# Changing a nanobody against a GGDEF domain-containing protein

The target, a GGDEF domain-containing protein: MSEYRPISQLPWQVTEDEFLEEARGVGPGGACCAFVIDVSIPQSARSGYAALVIAYARADEPVCIQPDGSAILLVRDGGADAGRVVARRILDQMRRLALDQTLHAAVVPIAADPATAMSDARAAAEAAAPGTIPGSGPSPG

The starting nanobody, numbered sequentially along its chain: QVQLVESGGGLVQVGGSLRLSCVVSGSISDVNDIGWYRQAPGKRREMVADIFFFGFTDYAGSVKGRFTISRDNAKKTSYLQMNNVKPEDTGVYYCRLSTRGAYWGQGTQVTVSS

Predicted starting complex, target first:
């Protein structure tokens, strides 16, 4: 156990307050990516989803884990378009583990209020079909 | 003070190969990701390849199968092997180090001649 380092000790996993402070410093050029775990997943399994999102995030993409294990990720530059690229990368990695169909994602640009962006991203992810990103290219439209 | 210095850019013929290097100097966390980005004239800077702390790699679709990113942590160096280059690969290539924040190199020019 002396060599074990839990993912919660990684520098890009942050508290909600730290997330909001960093997002305020980023400003309107950033985005929030939400990854909401499907309601069918029991609570005991949700920490595994959280750990995977943290592991697939870049070291400069702060991740806040919410009480239900769902994750909010900060993209510092490039707005919602860059956020959708990041979200697709993470969903593609989850798909390789057959977990993408139980993970809902959405991306919201940071406007004047990061707390609103966080809640809006989560709400949009809750409404999204699993394994897809609203406003991205997987669906003809 | 962290510095990233890219090298290995230059002229290369269509179908040729080129190897870019990025040397990281200064005091930085061992927990980091390294990526390569490029910018063609009049276009946005775009991701080309990433190599993550946990060893995952990711590539832009336009370079998958032709470019390979690698790193040597002992030398604090990342490499981008560019094979079968195309005219659309022309641009300035930037190394990016990601830790709690992001650091960029100054860029190295790659020009693919027909």
């Amino acid at each position: 156990m002396s060599e074990y380092r839990p993912i919660s000790q990684l520098p890009w996993q942050v508290t909600e307050d730290e997330f909001l402070e960093e997002a305020r410093g980023v400003g309107p050029g950033g985005a929030c990516c939400a990854f909401v775990i499907d309601v069918s997943i029991p609570q005991s399994a949700r920490s595994g989803y959280a750990a995977l999102v943290i592991a697939y995030a870049r070291a400069d993409e702060p991740v806040c884990i919410q009480p239900d294990g769902s994750a909010i990720l900060l993209v510092r530059d490039g707005g919602a378009d860059a956020g959708r690229v990041v979200a697709r990368r993470i969903l593609d990695q989850m798909r390789r583990l057959a977990l993408d169909q139980t993970l809902h994602a959405a991306v919201v640009p940071i406007a004047a209020d990061p707390a609103t962006a966080m809640s809006d991203a989560r709400a949009a992810a809750e409404a999204a079909a699993p394994g897809t990103i609203p406003g991205s290219g997987p669906s003809p439209g | 003070q962290v510095q990233l210095v890219e090298s290995g850019g230059g002229l290369v013929q269509v179908g040729g190969s080129l190897r870019l290097s990025c040397v990281v100097s200064g005091s930085i966390s061992d927990v980091n990701d390294i990526g390569w980005y490029r910018q063609a004239p009049g276009k946005r800077r775009e991701m080309v390849a990433d190599i993550f702390f946990f060893g995952f790699t990711d590539y832009a679709g336009s370079v998958k199968g032709r470019f390979t990113i690698s790193r040597d942590n002992a030398k604090k160096t990342s490499y981008l092997q560019m094979n079968n280059v195309k005219p659309e690969d022309t641009g300035v290539y930037y190394c990016r180090l990601s830790t709690r924040g992001a650091y960029w190199g100054q860029g190295t020019q790659v020009t693919v001649s027909s």

All structures and binding outcomes here were predicted by computer, and none was measured in an experiment.

Step 1. Predicted affinity improved after Asp58Trp. In the binder's CDR2, Asp58 had only grazed target Arg89, whereas the broad tryptophan ring lay against it and hydrogen-bonded to target Asp92, probably making better use of this helix. Binder Met47 and Thr57 also gained contacts, although Val31 left target Pro11. The variant became the working design.

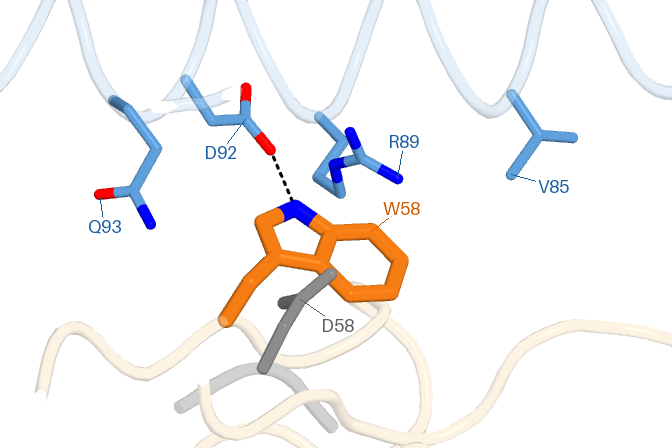
Asp58Trp beside target Arg89 and Asp92, with the old side chain gray, the new one orange and target residues blue. Here and below, any dashes link polar atoms that lie close in one sampled model; a bond that most other predictions lack is treated as absent in the text.

Step 2. Introducing Phe54Ile impaired modelled binding. This CDR2 phenylalanine had rested on target Leu10, Trp12 and Ala55, but isoleucine kept only Ala55, apparently too small to span the patch. Hydrogen bonds to target Asp92 and Arg96 also disappeared, and Phe54 stayed.

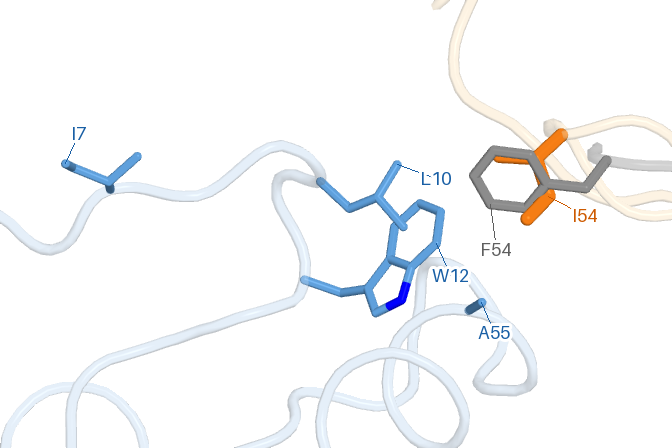
Phe54Ile near target Leu10, Trp12 and Ala55.

Step 3. The prediction for Phe52Pro + Phe54Ile + Phe56Trp was a large loss of binding. All three CDR2 rings had touched the target, with Phe52 and Phe56 sharing target Tyr56. The variant could not be placed reliably and was dropped. Disrupting this aromatic cluster was a plausible cause, though no single change could take the blame.

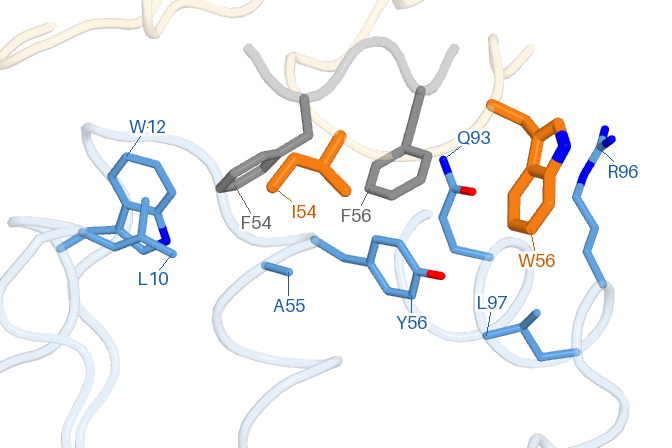
Phe54Ile and Phe56Trp near target Trp12, Ala55, Tyr56 and Gln93.

Step 4. The expected effect of Phe56Leu was much weaker binding. Binder Phe56 had leaned on target Tyr56, and with leucine the complex became uncertain. Hydrophobicity alone seemed a poor substitute for a flat ring, so phenylalanine was retained.

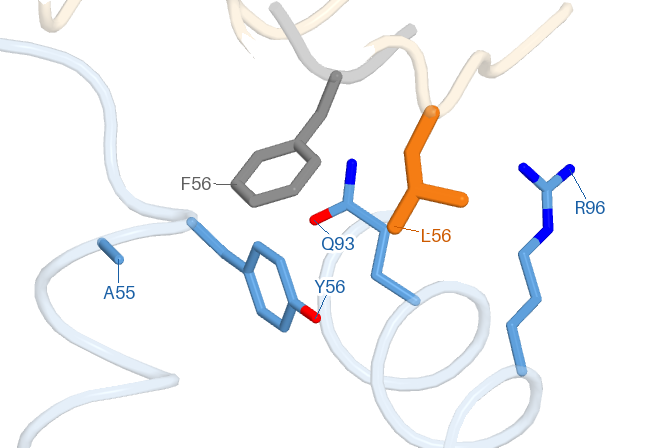
Phe56Leu beside target Tyr56 and Gln93.

Step 5. Variant Ala102Ser was modelled as a weaker binder and was set aside. This CDR3 alanine had only brushed target Asp60, and the serine variant had no dependable placement. So slight a contact did not explain the loss.

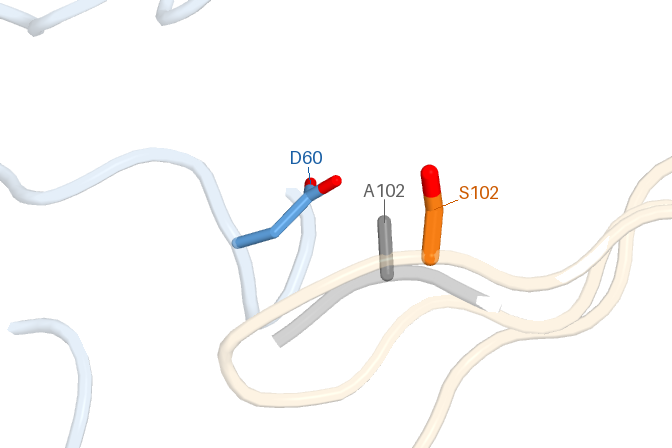
Ala102Ser beside target Asp60.

Step 6. Computed affinity fell sharply after Trp58Asp + Ser98Asp + Thr99Ala, and the binding geometry became unclear. The set removed the tryptophan from step 1 and altered two CDR3 residues that hydrogen-bonded to target Asp60, Thr99 through its backbone. A new acid at position 98 may have repelled Asp60, but its effect was not isolated. None of the changes was kept.

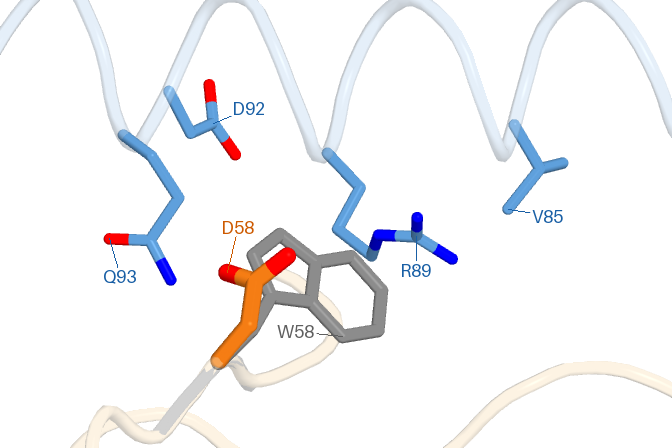
Trp58Asp laid onto the earlier design's pose, near target Arg89 and Asp92.

Step 7. Introducing Phe53Trp greatly improved predicted binding. In CDR2, Phe53 had made no lasting contact, while the larger tryptophan reached target Leu10, plausibly burying more nonpolar surface. Binder Phe54 moved from target Leu10 and Ala55 to Tyr56, and binder Phe56 added packing against target Arg89 and Gln93, although a hydrogen bond from binder Thr57 to Gln93 was lost. Trp53 joined Trp58 in the working design.

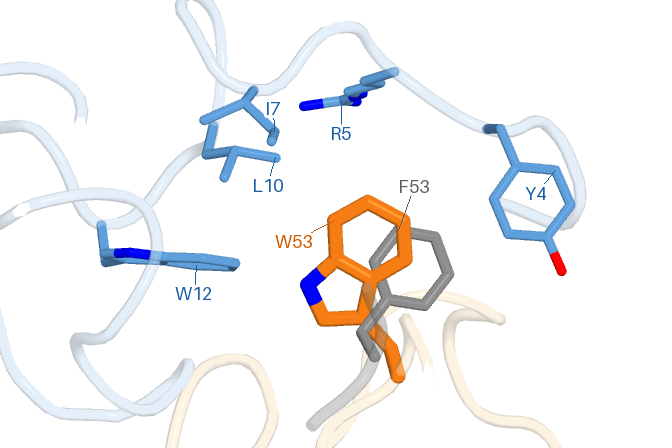
Phe53Trp near target Ile7, Leu10 and Trp12.

Step 8. For Ile28Lys, the prediction was a loss of binding. Neither side chain made steady contact from this CDR1 position. Binder Arg100 gained a salt bridge to target Glu22 but also approached the like-charged target Arg76, leaving no clear explanation. Ile28 remained.

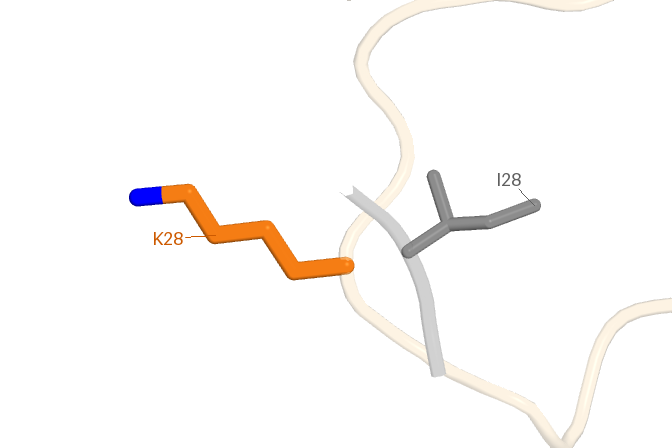
Ile28Lys, with no target residue close enough to be drawn.

Step 9. With Arg100Ser, binding was expected to become much weaker. This CDR3 arginine had only skimmed target Arg76, yet the variant had no trustworthy orientation. The salt bridge it formed with target Glu22 in some other designs hinted at a role for its charge, but the working design's contacts did not account for the drop. Arg100 was kept.

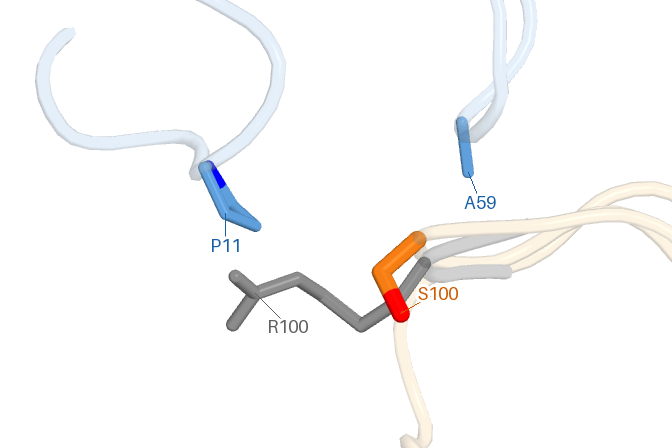
Arg100Ser laid onto the earlier design's pose, near target Pro11 and Ala59.

Step 10. Variant Ala102Val was predicted to bind about as well as the working design. Valine sat against target Asp60 more fully than alanine had, and binder Trp58 picked up target Arg88. The extra contact brought no clear benefit, and the change was not adopted at this step.

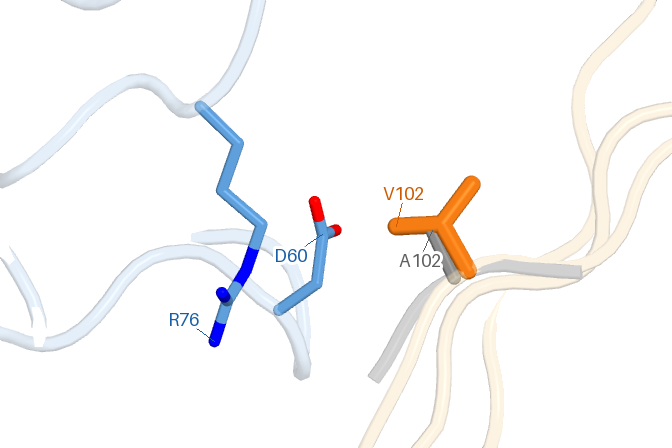
Ala102Val near target Asp60 and Arg76.

Step 11. Predicted affinity was greatly reduced after Phe54Tyr. Binder Phe54 had packed against target Tyr56, and adding a hydroxyl left the complex unresolved. The site may have lacked room or a hydrogen-bond partner for that group. Phenylalanine stayed, having now outperformed both a smaller and a more polar replacement.

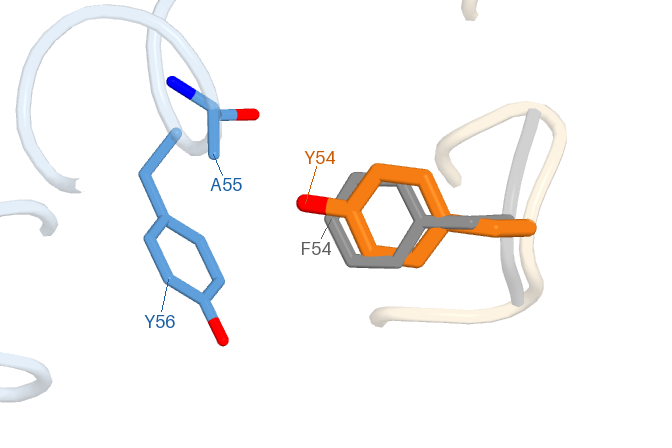
Phe54Tyr laid onto the earlier design's pose, beside target Ala55 and Tyr56.

Step 12. Introducing Asp33Leu severely impaired modelled binding. In CDR1, Asp33 had hydrogen-bonded to the backbone of target Ala59, which a leucine side chain cannot do. Losing that polar anchor probably explained why no reliable complex emerged, and the change was discarded.

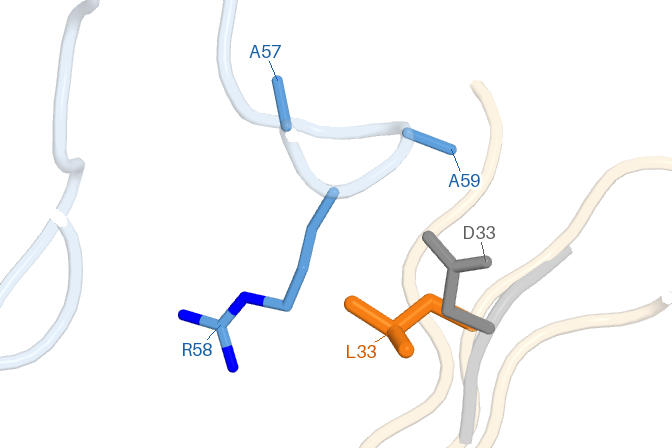
Asp33Leu laid onto the earlier design's pose, near target Arg58 and Ala59.

Step 13. The computed result for Asp30Gly + Trp58Asp + Thr99Ala was a large loss, with the binder's placement in doubt. Asp30 in CDR1 had no steady partner, Trp58 had covered target Val85 and Arg89, and Thr99 had paired backbones with target Asp60. Two changes were shared with step 6, which made them suspects without separating their effects. The working design stood.

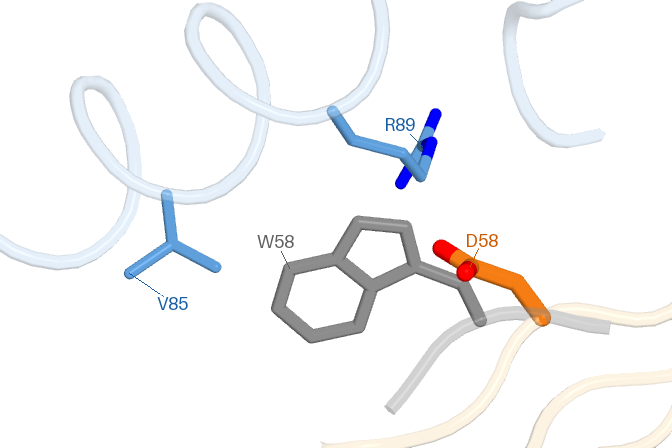
Trp58Asp near target Val85 and Arg89.

Step 14. The expected effect of Val31Tyr + Gly101Arg + Ala102Val was stronger binding. In CDR1, Val31 had touched only target Trp12, while the larger tyrosine also covered Leu10 and Pro11. In CDR3, Arg101 hardly met target Asp60, like the glycine before it, and Val102 packed against it. Binder Arg100 gained a hydrogen bond to the backbone of target Pro11, packing with Trp12 and a salt bridge to Glu22. Ala102Val alone had been neutral, so the gain presumably involved one or both of the other changes. All three were carried forward.

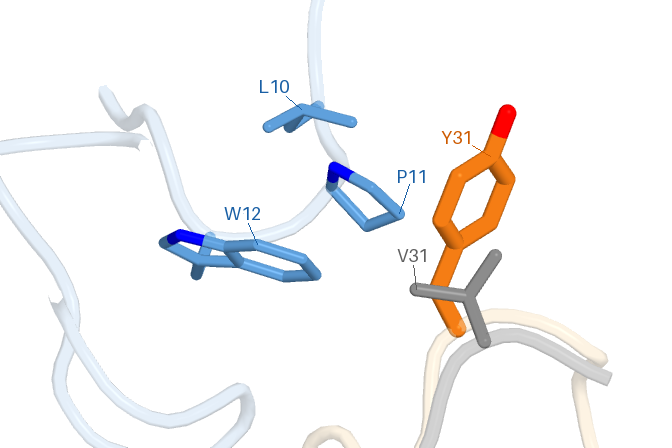
Val31Tyr beside target Leu10, Pro11 and Trp12.

Step 15. Variant Phe54Pro + Phe56Gln + Trp58Asp was modelled as a badly compromised binder. It lost three CDR2 rings that together had covered target Tyr56, Arg89, Asp92 and Gln93. Stripping away so much packing surface probably left it without a settled position, and it was rejected.

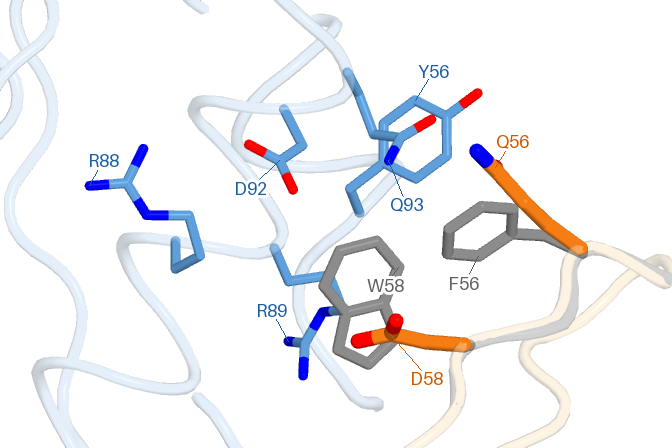
Phe56Gln and Trp58Asp laid onto the earlier design's pose, near target Tyr56, Arg89, Asp92 and Gln93.

Step 16. Predicted affinity dropped steeply after Asp50Phe + Phe56Leu + Ser98Lys. The set removed the binder's salt bridge to target Arg58, a ring against target Tyr56, and a serine hydrogen-bonded to target Ala59 and Asp60. New contacts could not be read with confidence. Phe56Leu had been very costly alone, so the share of the other two was unclear, and none was retained.

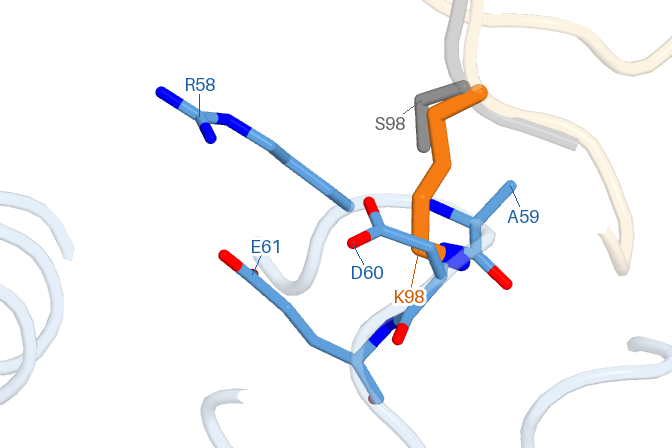
Ser98Lys laid onto the earlier design's pose, near target Ala59 and Asp60.

Step 17. Introducing Asp50Trp strongly impaired computed binding and gave no credible arrangement of the complex. This CDR2 aspartate had formed a salt bridge with target Arg58. Tryptophan removed the complementary charge and may also have crowded the site, so Asp50 stayed.

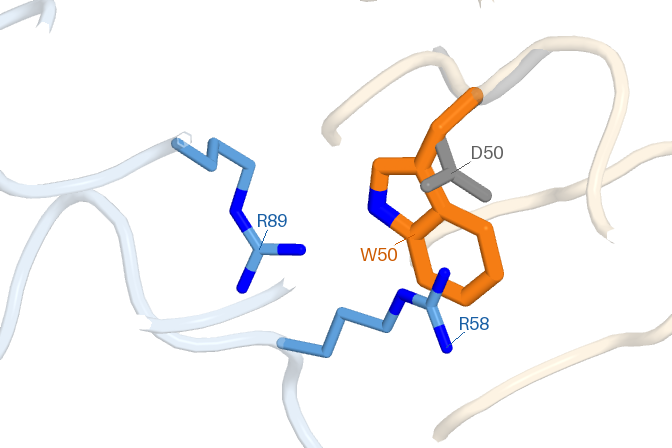
Asp50Trp laid onto the earlier design's pose, near target Arg58 and Arg89.

The best design overall came from step 14 and carried Val31Tyr + Phe53Trp + Asp58Trp + Gly101Arg + Ala102Val. It was predicted to bind far better than the starting nanobody, with a confidently modelled interface.

Its sequence: QVQLVESGGGLVQVGGSLRLSCVVSGSISDYNDIGWYRQAPGKRREMVADIFWFGFTWYAGSVKGRFTISRDNAKKTSYLQMNNVKPEDTGVYYCRLSTRRVYWGQGTQVTVSS

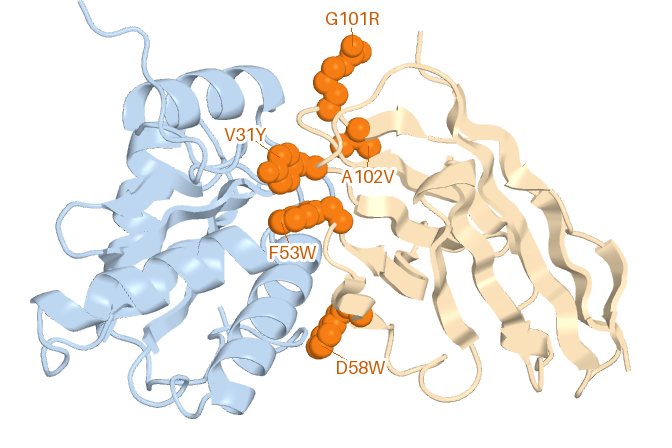
The whole final complex, with the target pale blue, the binder pale orange and side chains that differ from the start as orange spheres.

Against this target, the predictions favored a broad aromatic surface. Binder Trp53 and Tyr31 covered the target loop from Leu10 to Trp12, while binder Phe52, Phe54, Phe56 and Trp58 covered target Tyr56 and the helix bearing Arg89. Tryptophans at 53 and 58 each helped as single changes, whereas Tyr31 was tested only in combination. Positions 54 and 56 fared best with phenylalanine.

The predictions also favored polar partners for the target loop from Arg58 to Asp60. Binder Asp50 paired with Arg58, and binder Asp33 bonded to the loop's backbone. Binder Tyr37, Arg96, Ser98 and Thr99 added polar contacts there, though none was tested alone. Binder Arg100, which finally reached target Glu22, was much preferred to serine. The changes to avoid were shrinking the CDR2 rings, adding a hydroxyl at binder position 54 or 102, placing lysine at 28, and replacing either anchoring aspartate with a hydrophobic residue.